A tryptophan, the only aromatic residue at the binding site, sits in a helix of the target, a HicB family antitoxin from Chloroflexota. Strands and loops complete the site, which faces the second helix of a 69-residue minibinder. All structures and binding effects here are computed, not measured.

Target sequence: MADVAINAPLVEEGPPVPPEIAAQVEAYLRKPYHKVISGDADEGFLVQVVELPGCMTAAETEAEAIAQLPEAMTLWLEVMLLDGNPIPEADRDPAYSGRLHVRMPKSLHERLVKQADREGTSLNQWVVSLLSLGAGGAD

Starting binder: SDEDEDDEDDEDEDDALLDAQREAFRILFEAAIENAKDEELRARLRRLARHYDRIFDLLKELRRRRRRR

Each candidate mutates the binder and is compared with the baseline, the best design so far. Mutations carry forward only where stated, and lie in helix 2 unless noted.

## Leu41Lys

The Leu41Lys mutation severely compromises predicted affinity. Leucine rests against target Val79, Leu82 and Asp83, whereas lysine keeps only Asp83, forming a salt bridge. Binder Arg44 also loses target Leu75. The charge pair apparently cannot repay the lost hydrophobic packing.

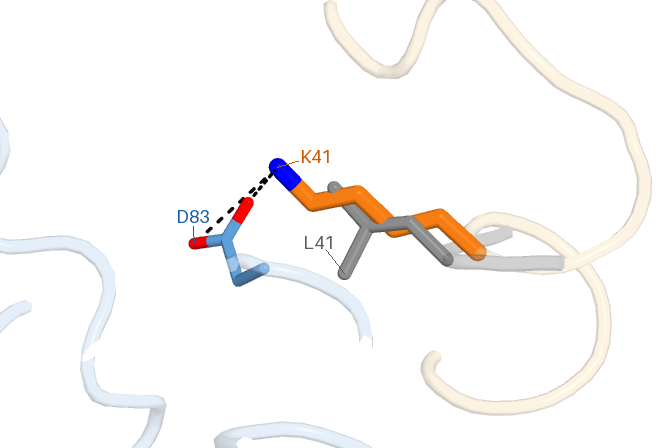
Leu41Lys beside target Asp83, with the old side chain gray, the new one orange and the target's residues blue. In every panel, a dashed line is a polar contact in that particular model; some don't hold up in repeat predictions, and the text doesn't count them.

## Arg54Leu and Leu62Ile

With Arg54Leu and Leu62Ile, modelled affinity is maintained. Position 54 only grazes the target either way, while isoleucine keeps target Glu43 and Glu60 and adds Gly44. Contacts gained and lost elsewhere may offset each other.

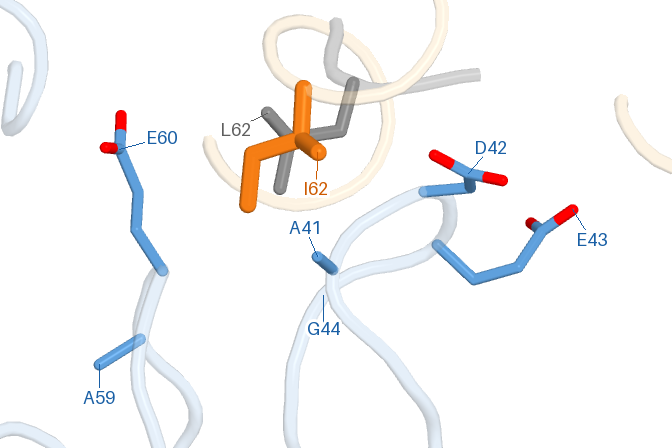
Leu62Ile with target Glu43, Gly44 and Glu60.

## Leu45Val and Arg54Leu

The outcome of Leu45Val with Arg54Leu is a predicted loss of binding. Valine still meets target Val79, and Leu54 has no stable partner. Since the previous pair tolerates Arg54Leu, suspicion falls on the shorter valine, though it is not tested alone.

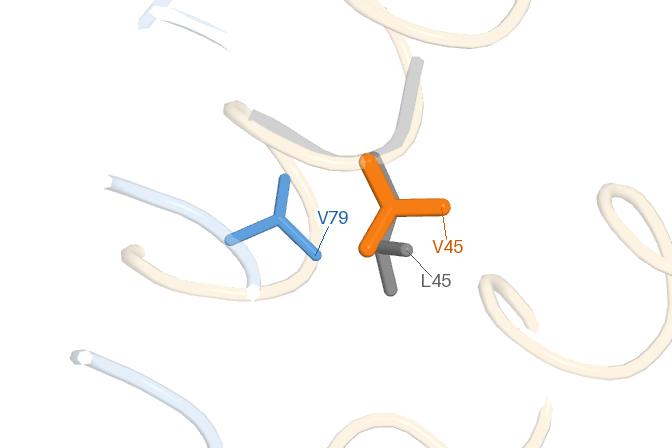
Leu45Val beside target Val79.

## Ile55Ala

Ile55Ala sets back complex formation in the model. Isoleucine spans target strand residues Met56, Thr57 and Ala58, while alanine merely brushes Met56 and Ala58. The binder shifts and its Leu58 loses target Ala58, suggesting that bulk here seats the helix on the strand.

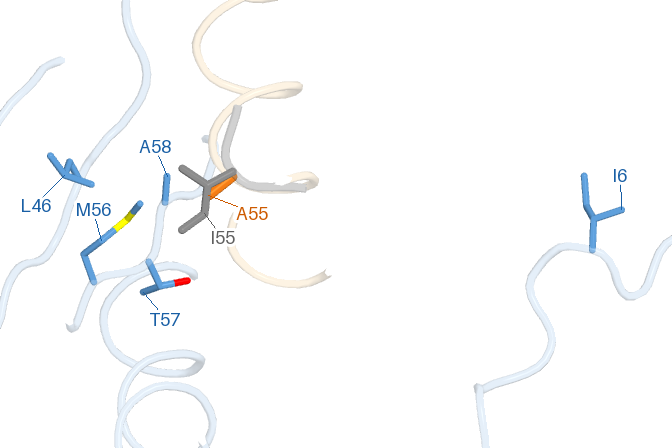
Ile55Ala facing target Met56, Thr57 and Ala58.

## Leu59Tyr and Arg66Lys

The variant with Leu59Tyr and Arg66Lys is expected to associate more readily than the baseline. Leucine only skims target Glu43, whereas tyrosine reaches target Ala58; lysine preserves arginine's salt bridge to Glu43. Added packing may help, but neither mutation is isolated. Both carry forward.

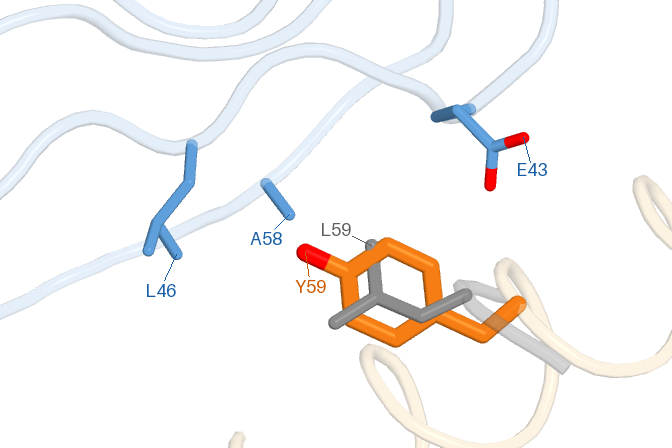
Leu59Tyr with target Glu43, Leu46 and Ala58.

## Tyr52Met

The sequence containing Tyr52Met is predicted to bind far more loosely. Tyrosine hydrogen-bonds to the backbone of target Gly54 and lies against Met56. Methionine, lacking both ring and hydroxyl, scarcely reaches Gly54. The binder repositions and its His51 and Ile55 lose contacts, so the tyrosine probably serves as an anchor.

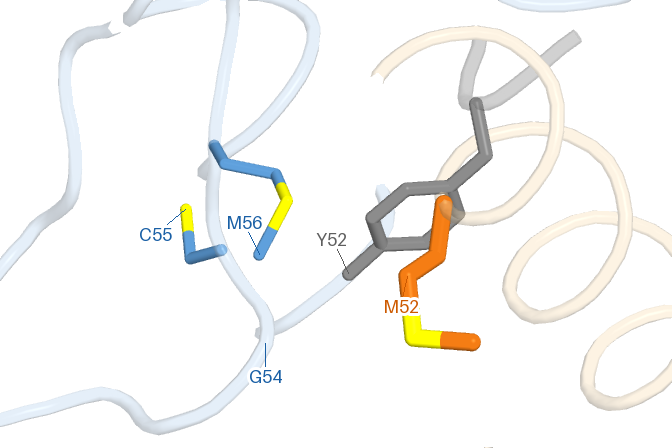
Tyr52Met beside target Gly54, Cys55 and Met56.

## Glu40Ile and Leu58Ser

Together, Glu40Ile and Leu58Ser compromise computed affinity. Isoleucine exchanges target Pro18 for Pro15 and Val17, keeping Leu82. The small, polar serine gives up leucine's hold on target Ala58, Ala59 and Glu60, which seems the likelier cost.

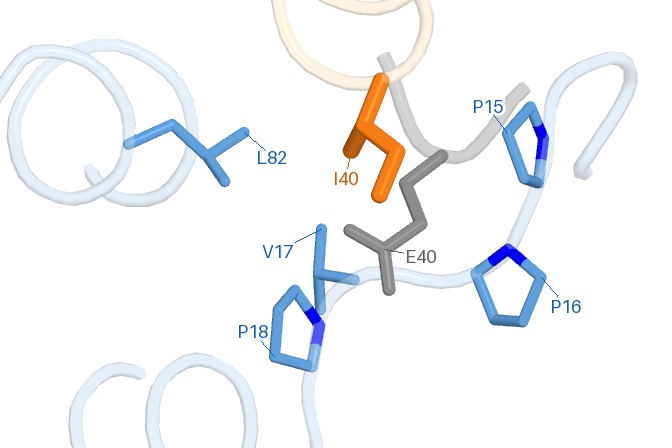
Glu40Ile among target Pro15, Val17, Pro18 and Leu82.

## Leu62Tyr

With Leu62Tyr, predicted affinity worsens. Tyrosine keeps target Glu60, hydrogen-bonds to its backbone and adds Glu43 and Gly44. However, binder His51 loses target Ala72 and binder Leu58 loses Glu60. Fitting the larger ring may disturb more valuable packing.

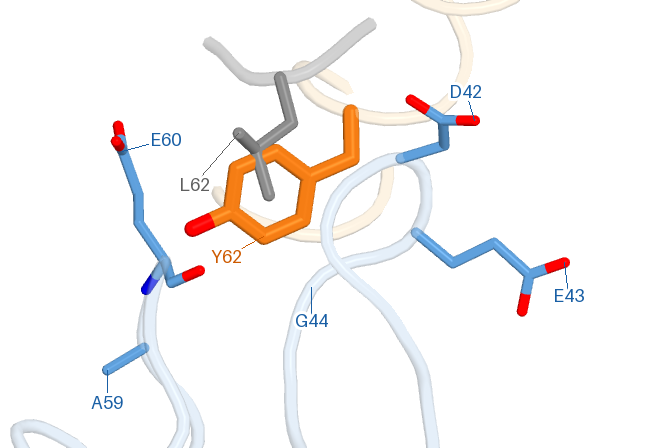
Leu62Tyr with target Glu43, Gly44 and Glu60.

## Ala43Gly

Ala43Gly brings no real change in modelled binding. Both residues just brush target loop residues Glu13 and Gly14, so the methyl group appears to contribute little.

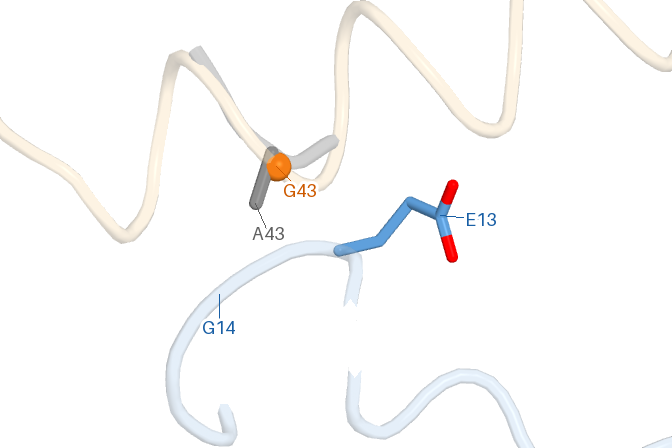
Ala43Gly near target Glu13 and Gly14.

## Leu41Ile and Arg44Tyr

Leu41Ile with Arg44Tyr produces a large predicted loss in complex formation. Isoleucine keeps target Leu82 and Asp83 but misses Val79. Tyrosine retains arginine's packing and its hydrogen bond to the target Pro15 backbone but, being uncharged, forfeits the salt bridge to target Glu78. Either loss could matter.

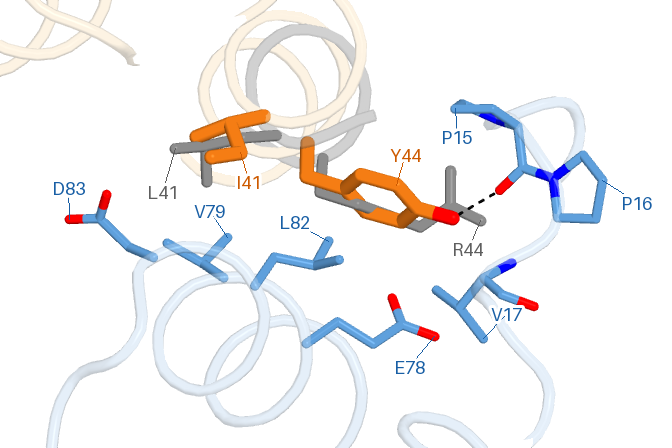
Arg44Tyr and Leu41Ile with target Pro15, Glu78, Val79 and Leu82.

## Ala43Val and Leu62Glu

The variant with Ala43Val and Leu62Glu is computed to associate less readily. Position 43 remains marginal. Glutamate meets target Glu43 and puts a negative charge near target Glu60, where leucine previously rests. Repulsion from this acidic patch is plausible, although valine's part is not separated.

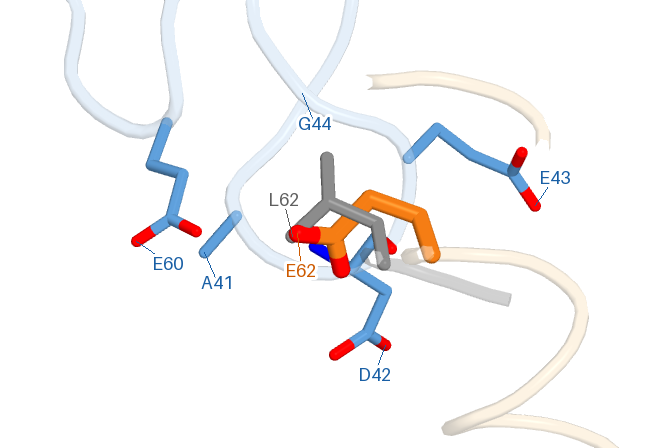
Leu62Glu near target Asp42, Glu43 and Glu60.

## Asp12Ala

The sequence containing Asp12Ala is predicted to bind about as tightly as the baseline. This position lies in helix 1, where neither side chain makes lasting contact with the target.

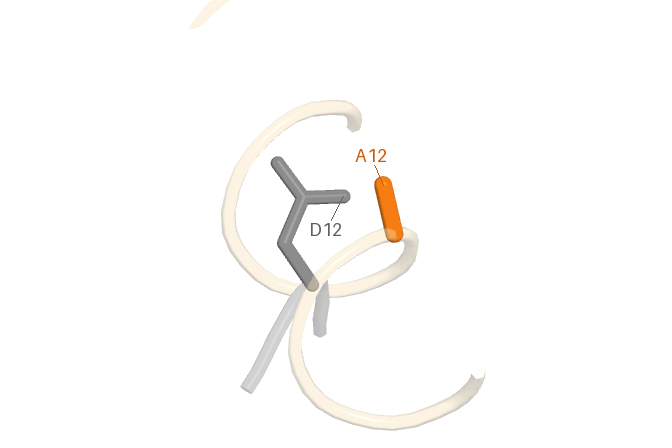
Asp12Ala, with no target residue close enough to draw.

## Glu40Val

The Glu40Val mutation boosts predicted affinity. Glutamate lies against target Pro18 and Leu82; valine nestles among Pro15, Val17 and Leu82, a nonpolar cluster that likely prefers an uncharged partner. Isoleucine reaches the same cluster, strengthening the suspicion against Leu58Ser in that earlier pair. Val40 joins the baseline.

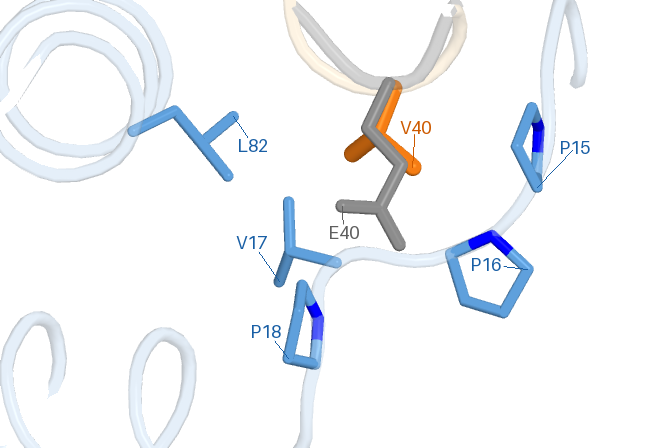
Glu40Val among target Pro15, Val17, Pro18 and Leu82.

## Glu61Thr

With Glu61Thr, computed affinity holds steady. Neither residue engages the target consistently, which may be why removing this charge matters little.

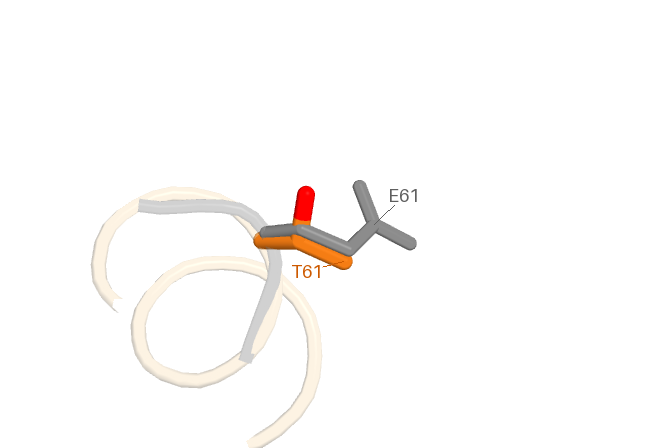
Glu61Thr, with no target residue in drawing range.

## Tyr59Trp

The outcome of Tyr59Trp is essentially unchanged predicted binding. In this baseline, tyrosine only skims target Glu43, Leu46 and Ala58. Tryptophan settles against Leu46, and binder Ile55 gains target Met56, yet the extra contact brings no clear benefit.

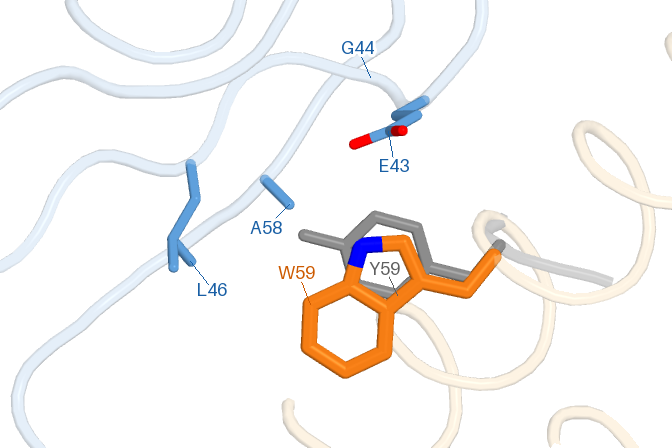
Tyr59Trp with target Glu43, Leu46 and Ala58.

## Arg47Leu

Arg47Leu makes no appreciable difference to modelled complex formation. Leucine keeps arginine's contact with target Leu75 and adds Glu13, suggesting that a hydrocarbon surface suffices here without the charge.

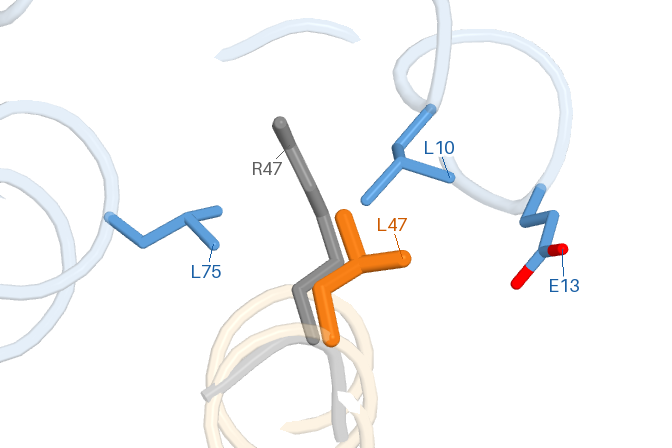
Arg47Leu beside target Leu10, Glu13 and Leu75.

## Arg50Leu

The Arg50Leu variant is expected to associate about as readily as the baseline. The starting design's salt bridge from this arginine to target Glu13 is already absent, and leucine finds no regular partner either.

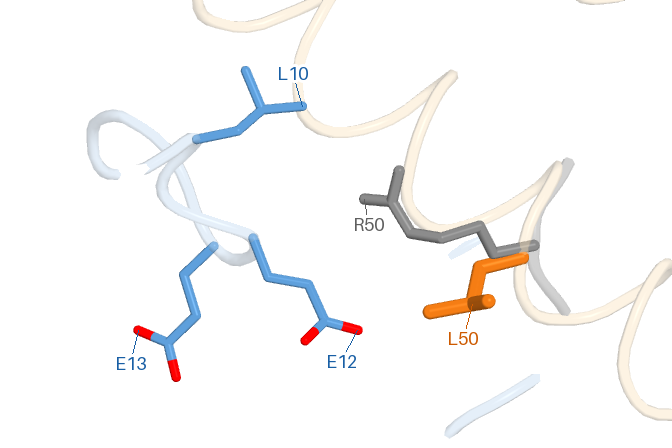
Arg50Leu near target Leu10, Glu12 and Glu13.

## Glu39Asp

The sequence containing Glu39Asp binds with much the same predicted tightness. Glutamate only grazes target Pro15, so the shorter aspartate seems to sacrifice little by losing it.

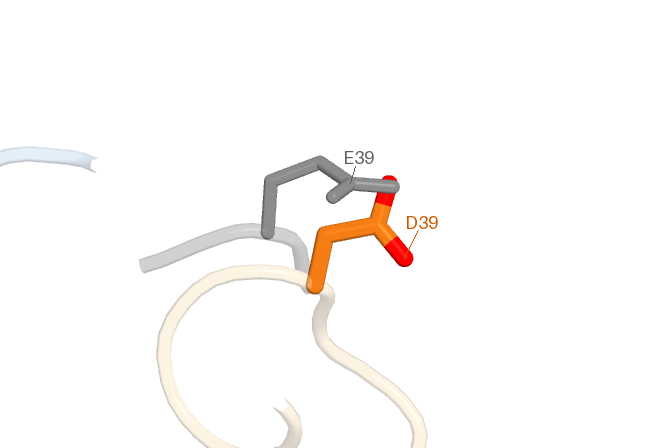
Glu39Asp, with no target residue near enough to show.

## Phe25Thr

The Phe25Thr mutation spares modelled affinity. Neither side chain at this helix 1 position holds the target. Elsewhere, binder Arg47 gains target Glu13 and binder Ile55 gains target Met56, without evident benefit.

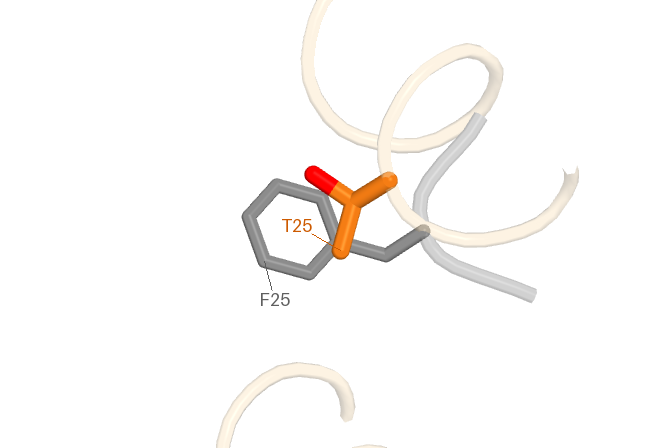
Phe25Thr, with no target residue close enough to appear.

## What the predictions favor

The best design combines Glu40Val, Leu59Tyr and Arg66Lys. It is predicted to bind better than the start, with a confidently modelled interface.

Final binder: SDEDEDDEDDEDEDDALLDAQREAFRILFEAAIENAKDEVLRARLRRLARHYDRIFDLYKELRRRKRRR

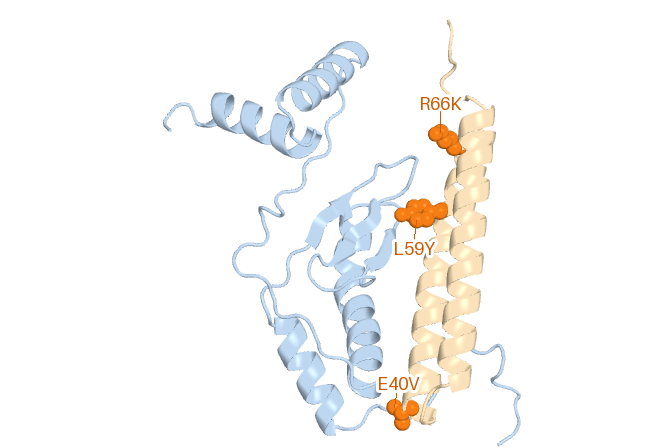
The final complex, with the target pale blue, the binder pale orange and the side chains from Glu40Val, Leu59Tyr and Arg66Lys as orange spheres.

The predictions favor a helix with fitted hydrophobic side chains and a few polar anchors. At one end, binder position 40 prefers valine to glutamate against target Pro15, Val17 and Leu82. Leucines at binder positions 41, 45 and 48 cover target Val79, while binder Arg44 links target Glu78 and the Pro15 backbone.

In the middle, binder His51 and Tyr52 hydrogen-bond to the target backbone at Met56 and Gly54, and binder Ile55 and Leu58 supply hydrophobic bulk along the strand. Binder position 59 accepts tyrosine or tryptophan. At the far end, position 62 suits leucine or isoleucine, while binder Arg65, Lys66 and Arg69 pair with target Glu60, Glu43 and Asp42, though no candidate tests removing those charges.

Binder positions 12, 25, 39, 43, 47, 50 and 61 tolerate the single mutations tried. The predictions argue against lysine at 41, methionine at 52, alanine at 55 and tyrosine at 62. With less certainty, because the mutations come in pairs, they also disfavor isoleucine at 41, losing the charge at 44, shrinking 45 or 58, and an acid at 62.